Mutations in a minibinder designed against a CopY family regulator

The target was a CopY family transcriptional regulator from Actinomycetes, and the sequence used may represent a single domain of it. The binding site comprised a helical surface and neighbouring strand and loop residues.

Target sequence: MRIRGFGELEAVIMDRVWSRRSQTPVTVRDICEELCAERQIAYTTVMSTMDNLHTKGWLARIRDGKAYRYWPTLTREQHSARLMCEALDGGGQAEVVLGYFLEQIGPDRSARLRTVLSRRGRSKQSKGPRASDDTAGAESLG

Starting sequence of the 90-residue minibinder: MINLKGFEKVEIPGSDNFTAVYAKLVSDTKVQLVYEDKDGIYFQGFYNAEDLSFMLEENEHPDLIDYEPFDEMKEIAKQVLAEMVKRANQ

Computed backbone of the complex, before any changes:
Amino acid sequence: MRIRGFGELEAVIMDRVWSRRSQTPVTVRDICEELCAERQIAYTTVMSTMDNLHTKGWLARIRDGKAYRYWPTLTREQHSARLMCEALDGGGQAEVVLGYFLEQIGPDRSARLRTVLSRRGRSKQSKGPRASDDTAGAESLG
Amino acid sequence: MINLKGFEKVEIPGSDNFTAVYAKLVSDTKVQLVYEDKDGIYFQGFYNAEDLSFMLEENEHPDLIDYEPFDEMKEIAKQVLAEMVKRANQ
Repeated sequence: MRIRGFGELEAVIMDRVWSRRSQTPVTVRDICEELCAERQIAYTTVMSTMDNLHTKGWLARIRDGKAYRYWPTLTREQHSARLMCEALDGGGQAEVVLGYFLEQIGPDRSARLRTVLSRRGRSKQSKGPRASDDTAGAESLG
Repeated sequence: MINLKGFEKVEIPGSDNFTAVYAKLVSDTKVQLVYEDKDGIYFQGFYNAEDLSFMLEENEHPDLIDYEPFDEMKEIAKQVLAEMVKRANQ
């Protein structure tokens, strides 16, 4: 089982779905037409892959006529944060893992991360829904 | 041309879309399938019960656009896996 969550085609499809800023639900045909502009890919392959993404919880869907319409359950950033949390939960002592993480991302990104943490500590109570997921381990969303 | 070597026919009474299904057990949780529809067109699928994934191989036949025949293939795959495991444990 992959902690990363996506095979090659799954990643391509999720990238397309996340890049549609309108949040308009999409069909298998919509995605297949977009991918056919760049590569030959069979409709059944796209259909199977989107069904699997739904089964895994990465896409939600609703019936509309003879087709399903899909949308992502998480933003790209929320998905990435969830994967980071899963890695911390399974990777030994979180503080030790985070120490190595800070070393591996380098000084520029580490400094930016410290800035982000300071801002979120001050702004968590005010700004509107842009940061809908607060703390992963302590918060239930209403 | 589909190669059915090692596949077994499995009965699917009452299917709306398919006249025959052939299956090859890969493991207790994985099965390869070949579906024949009412027009004699063949579809190849693979079901993995470990992650509940179902994949159809490439097929250029556009008639499988609707969700209903696809969902039926998935349900058949689950039943066929159970049957093939049962046969293997006799």

All structures and effects on binding described here were computed, and experiments would be needed to confirm them.

In the starting model, the binder's fourth strand and the following loop ran along target A42, T44, S48 and N52. The binder's first helix met target M47 and D51 and a patch formed by target R63, K66, A67 and Y68. In each round, a script mutated the best binder so far, called the parent, and the variant was compared with that parent.

Round 1 introduced E68D in the binder's first helix, where the glutamate had no stable contact with the target. The predicted effect was negative, and the starting design remained the parent. The variant could not be placed reliably on the target. Contacts did not explain the result, although aspartate generally suits helices less well than glutamate.

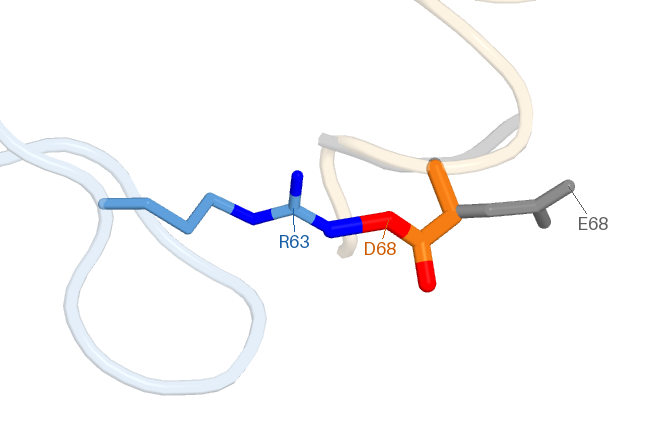
Binder mutation E68D with target R63, showing the old side chain in gray, the new one in orange and the target residue in blue. Here and below, any dashes link polar atoms that lie close in one sampled model; some don't hold up in repeat predictions, and the text doesn't count them.

Round 2 combined I65F and F70H. Binder loop residue I65 had grazed target Y43 and M47, while F70, in the first helix, had rested against target M47, S48 and D51. The pair had a strongly negative predicted effect and was discarded. No dependable binding arrangement emerged. A more polar ring at position 70 or extra bulk at 65 could have been responsible.

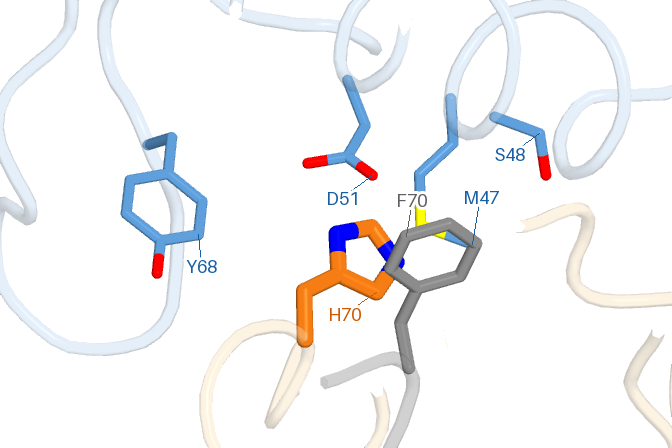
Binder mutation F70H with target M47, S48, D51 and Y68.

Round 3 tested Y67A in the first helix. The tyrosine had packed against target R63, K66, A67 and Y68, and its backbone had hydrogen-bonded to that of target K66. The predicted effect was positive, and the variant became the parent. Alanine kept the backbone bond and the packing against target R63, A67 and Y68, giving up only the packing on K66. The ring thus appeared unnecessary, and a methyl group may have let the helix settle more comfortably against this patch.

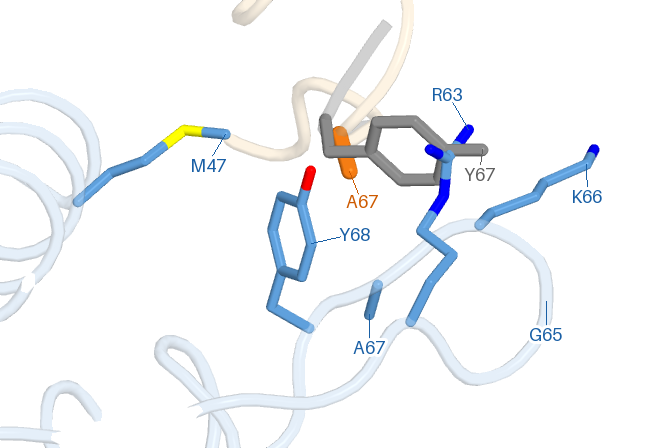
Binder mutation Y67A with target M47, R63, K66, A67 and Y68.

Round 4 made two mutations in the fourth strand, S53H and L56G. Binder S53 had only brushed target N52, whereas L56 had packed against target T44 and formed a backbone hydrogen bond to target S48. The predicted effect was strongly negative, and neither was kept. The variant had no reliable position on the target. Glycine removes side-chain packing and tends to loosen strands, making L56G a plausible cause, though it was not tested alone.

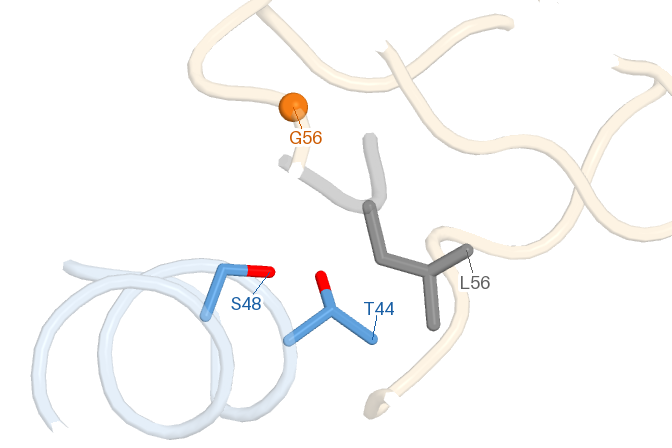
Binder mutation L56G, overlaid on the parent's pose, with target T44 and S48.

In round 5, F70K replaced the ring that lay against target M47, S48 and D51. This mutation was rejected, with a large negative predicted effect. The complex could no longer be modelled with confidence. Although lysine could in principle pair with target D51, it probably could not replace a broad nonpolar face against the methionine.

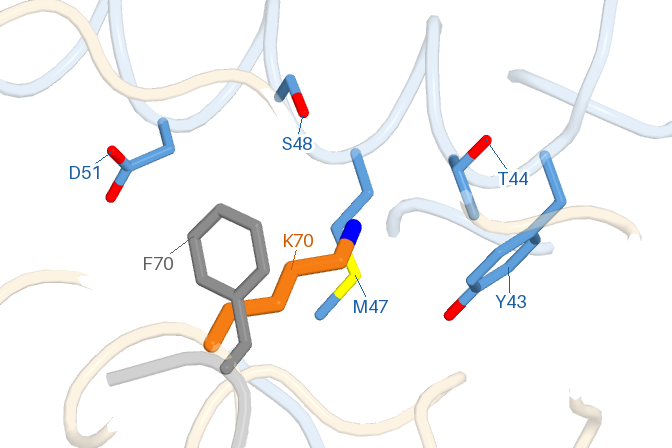
Binder mutation F70K, overlaid on the parent's pose, with target Y43, T44, M47, S48 and D51.

Round 6 introduced M55Q in the fourth strand, where methionine had leaned on target S48. The predicted effect was negative, so methionine stayed. Glutamine made only glancing contact with target T44, T45 and S48. Despite the hydroxyl groups on this surface, a polar amide apparently did not make up for the lost packing.

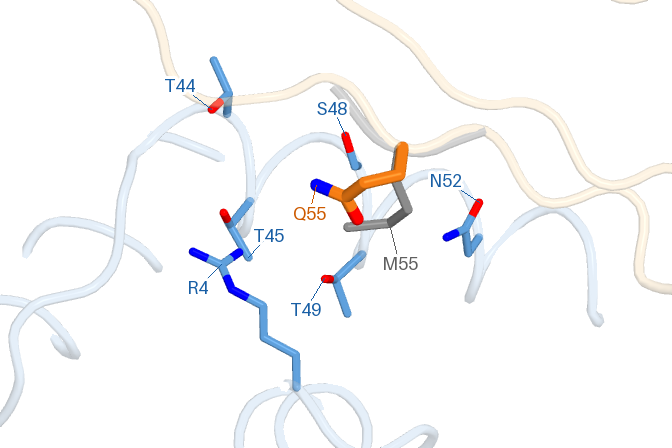
Binder mutation M55Q with target R4, T44, T45, S48, T49 and N52.

Round 7 tested F54L, at a strand residue whose backbone had hydrogen-bonded to target N52. The predicted effect was strongly negative, leaving the parent unchanged. No trustworthy bound pose was obtained. The backbone bond did not explain this, since leucine can form it too; the aromatic ring may instead have supported the fold that held the strand in place.

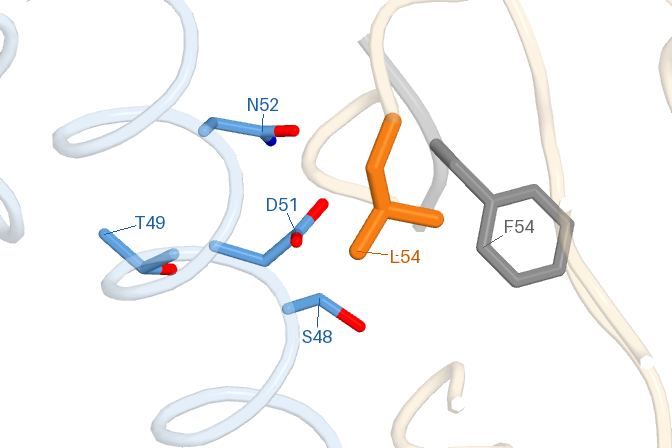
Binder mutation F54L, overlaid on the parent's pose, with target S48, T49, D51 and N52.

In round 8, L56Y replaced the leucine that packed against target T44 and bonded through its backbone to target S48. A large negative effect was predicted, and leucine was retained. Tyrosine preserved both contacts, but its neighbours were disturbed. Binder E57 lost its backbone hydrogen bond to target T44, binder E58 came away from target A42, and binder I65 exchanged packing on target M47 for Y43. The larger side chain probably displaced the adjoining loop.

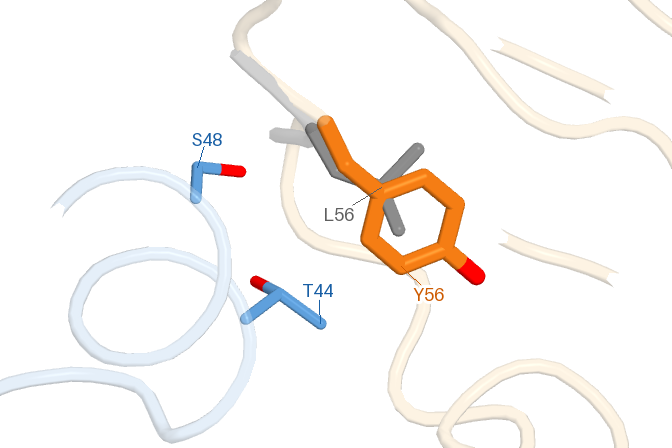
Binder mutation L56Y with target T44 and S48.

Round 9 paired E58P and N59T in that loop. Binder E58 had rested on target A42, and N59 had no persistent contact. The predicted effect was positive, and both mutations joined Y67A in the parent. Proline maintained the packing on target A42, threonine lightly touched target T44, and binder P62 now packed against target Y43. Proline may have stiffened the loop in a suitable shape, but its contribution could not be separated from that of threonine.

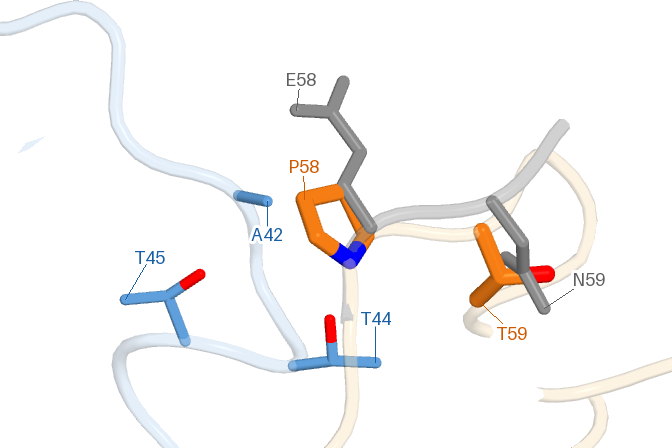
Binder mutations E58P and N59T with target A42, T44 and T45.

Round 10 combined L52H and I65V. Binder L52, in the fourth strand, had packed against target T55, and I65 against target M47. The predicted effect was about neutral, and the parent was kept. Histidine only skimmed target N52 and T55, while valine still reached M47. Both substitutions seemed tolerable, unless opposing effects had cancelled.

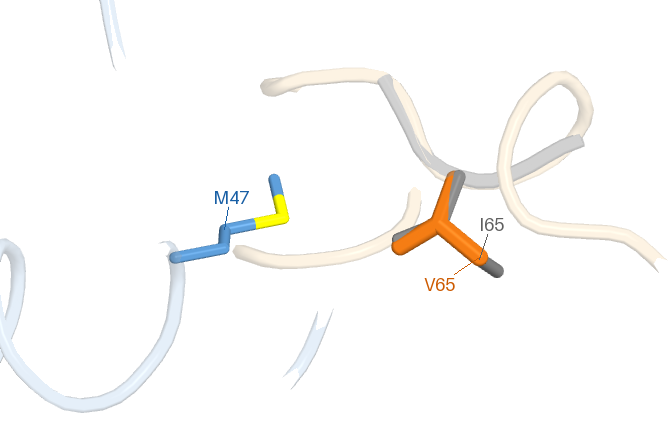
Binder mutation I65V with target M47.

Round 11 brought together M55Q and P62Y, at residues that had lain against target S48 and Y43, respectively. Essentially no change was predicted, and neither was carried forward. Glutamine again made marginal contact with target T44, T45 and S48, tyrosine kept the packing on Y43, and binder D63 gained a salt bridge to target R29. That bridge or the new ring might have offset the cost of M55Q seen in round 6, although the parent had also changed since then.

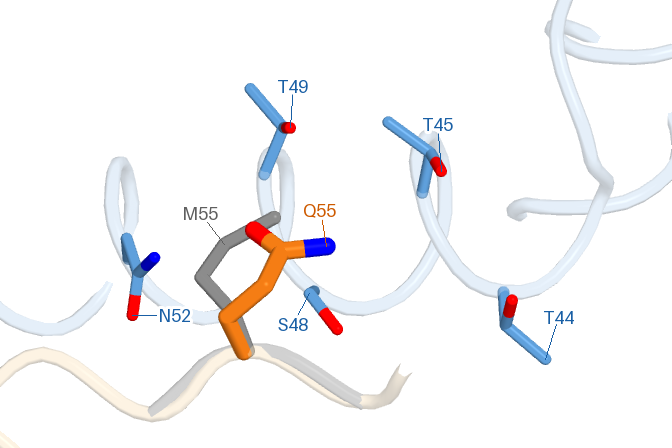
Binder mutation M55Q with target T44, T45, S48, T49 and N52.

Round 12 tested P58N with F70Y. The proline had contacted target A42, and the phenylalanine target M47, S48 and D51. Together they had a strongly negative predicted effect and were dropped. Both new residues retained those contacts, and binder D66 even gained a salt bridge to target K66, so the contacts offered no explanation. A looser loop or the cost of burying a hydroxyl group could have contributed.

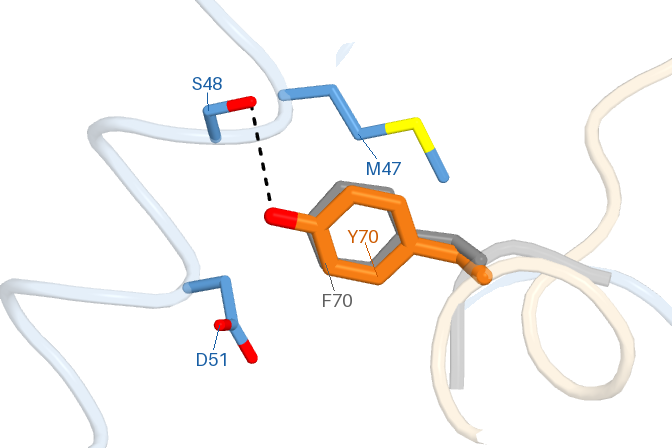
Binder mutation F70Y with target M47, S48 and D51.

Round 13 introduced P13K at a binder loop position with no lasting target contact. The predicted effect was roughly neutral, and the parent stood. Lysine did not engage the target either, consistent with a position outside the interface.

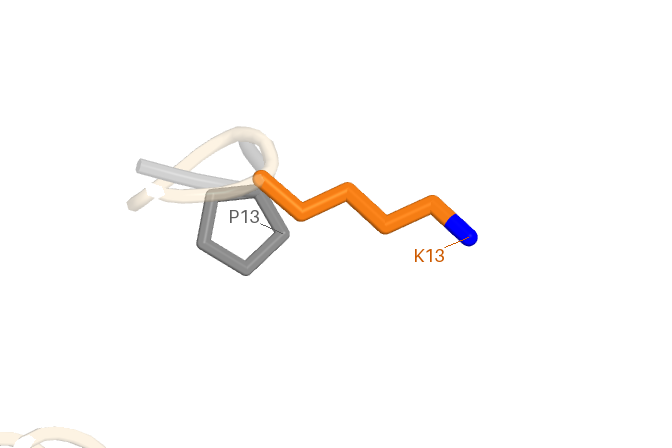
Binder mutation P13K, with no target residue close enough to be drawn.

Round 14 combined S53H with the reversion A67Y. Binder S53 had grazed target N52, while the alanine had packed against target R63, A67 and Y68 and shared a backbone hydrogen bond with target K66. The predicted effect was negative, and the variant was set aside. Histidine packed against target N52, and tyrosine added packing on K66 to the alanine's contacts. However, binder K74 lost a hydrogen bond to target T55 and, while packing against target D51, came near the similarly charged target R61. In line with round 3, the bulky ring may have shifted the helix, though S53H could also have played a part.

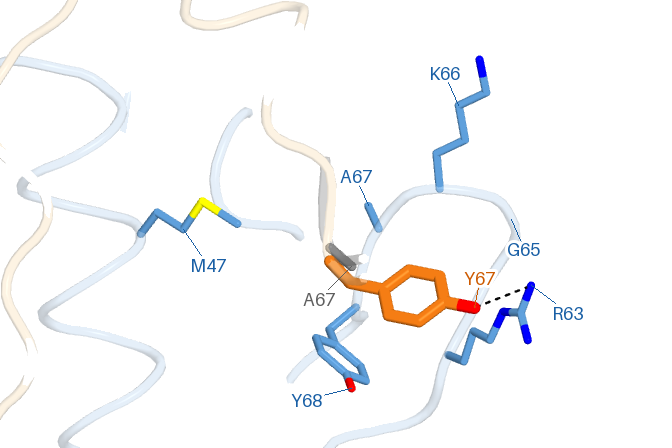
Binder mutation A67Y with target M47, R63, K66, A67 and Y68.

Round 15 paired S53G with A67Y, again replacing the serine beside target N52 and the alanine seated on the patch around target Y68. The predicted effect was strongly negative, and the parent was retained. Glycine stayed in faint contact with target N52, but tyrosine now merely brushed target R63 and K66. Binder P62 and D71 lost their packing on target Y43 and Y68, respectively. Because this variant differed from the previous one only at position 53, glycine appeared less suitable there than histidine, perhaps because it made the strand too flexible.

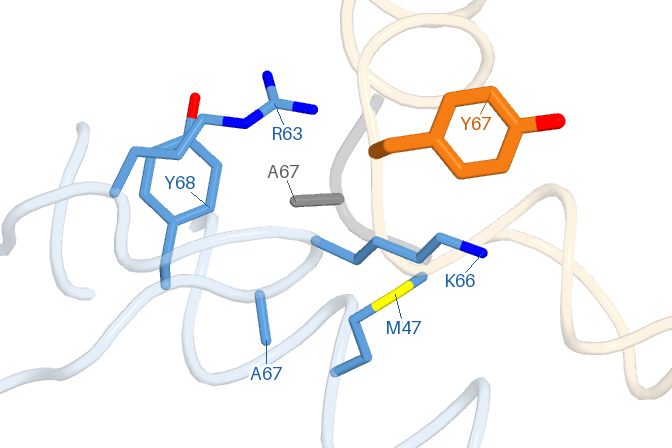
Binder mutation A67Y with target M47, R63, K66, A67 and Y68.

Round 16 tested L52A and A67L. Binder L52 had rested on target T55, and the alanine had sat against target R63, A67 and Y68 with its backbone bonded to target K66. A large negative effect was predicted, and both were discarded. The new alanine scarcely reached target N52 and T55. Leucine at position 67 packed against target R63, K66 and Y68 but lacked the backbone bond and the contact with target A67. Binder P62, I65 and D66 also lost their packing on target Y43, M47 and K66, respectively. Leucine may have propped the helix and preceding loop away from the target, although the shortened side chain at 52 could have shared the blame.

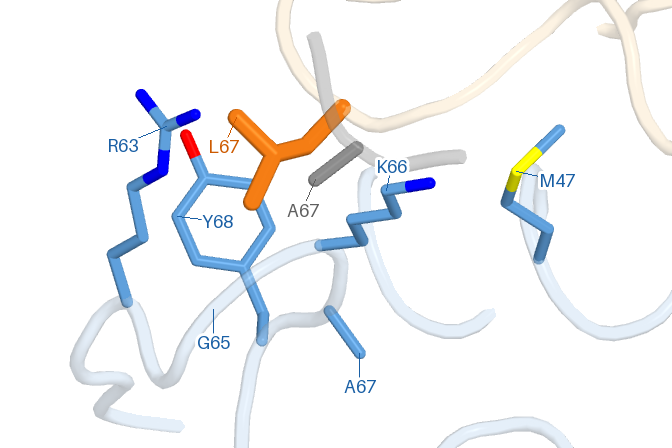
Binder mutation A67L with target M47, R63, K66, A67 and Y68.

Round 17 combined F54L and F70K. Binder F54 had made a backbone hydrogen bond to target N52, and F70 had covered target M47, S48 and D51. The predicted effect was strongly negative, and the parent did not change. As with each mutation alone, no reliable complex was modelled, suggesting that neither compensated for the other.

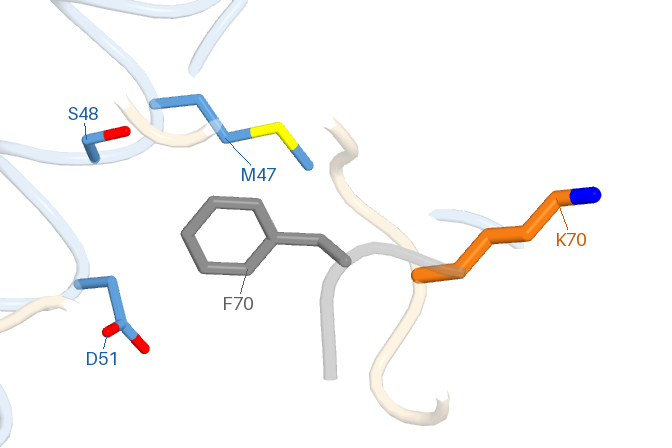
Binder mutation F70K, overlaid on the parent's pose, with target M47, S48 and D51.

The best design overall was the one obtained in round 9, carrying Y67A, E58P and N59T. Relative to the starting design, the predicted effect was strongly positive, and the interface was modelled with confidence.

Final sequence: MINLKGFEKVEIPGSDNFTAVYAKLVSDTKVQLVYEDKDGIYFQGFYNAEDLSFMLEPTEHPDLIDAEPFDEMKEIAKQVLAEMVKRANQ

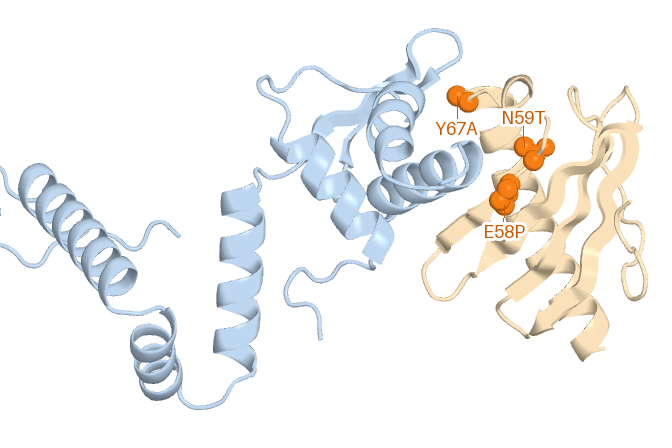
The whole final complex, with the target in pale blue, the binder in pale orange and the side chains that differ from the start as orange spheres.

Taken together, the predictions favoured a binder that presents a well-supported strand to the target helix, with backbone hydrogen bonds from binder F54, L56 and E57 to target N52, S48 and T44. The preferred side chains were phenylalanine at 54, leucine at 56 and, less strictly, methionine at 55, while binder L52 added packing on target T55. In the following loop, the predictions favoured proline at 58 together with threonine at 59, with binder P58, P62 and I65 lying against target A42, Y43 and M47, respectively.

In the binder's helix, the predictions favoured a small residue, alanine, at 67, with its backbone bonded to target K66, and a nonpolar phenylalanine ring at 70 over target M47, S48 and D51. Binder D71 formed a salt bridge to target R63 and a hydrogen bond to target Y68, despite lying near the like charge of target D51. Binder K74 paired with target D51 and hydrogen-bonded to target T55, but neither of these charged binder positions was varied. The predictions argued against leucine at 54, tyrosine at 56 or 67, aspartate at 68 and lysine at 70. On the weaker evidence of paired mutations, they also disfavoured glycine in the strand, leucine at 67 and more polar rings at 70.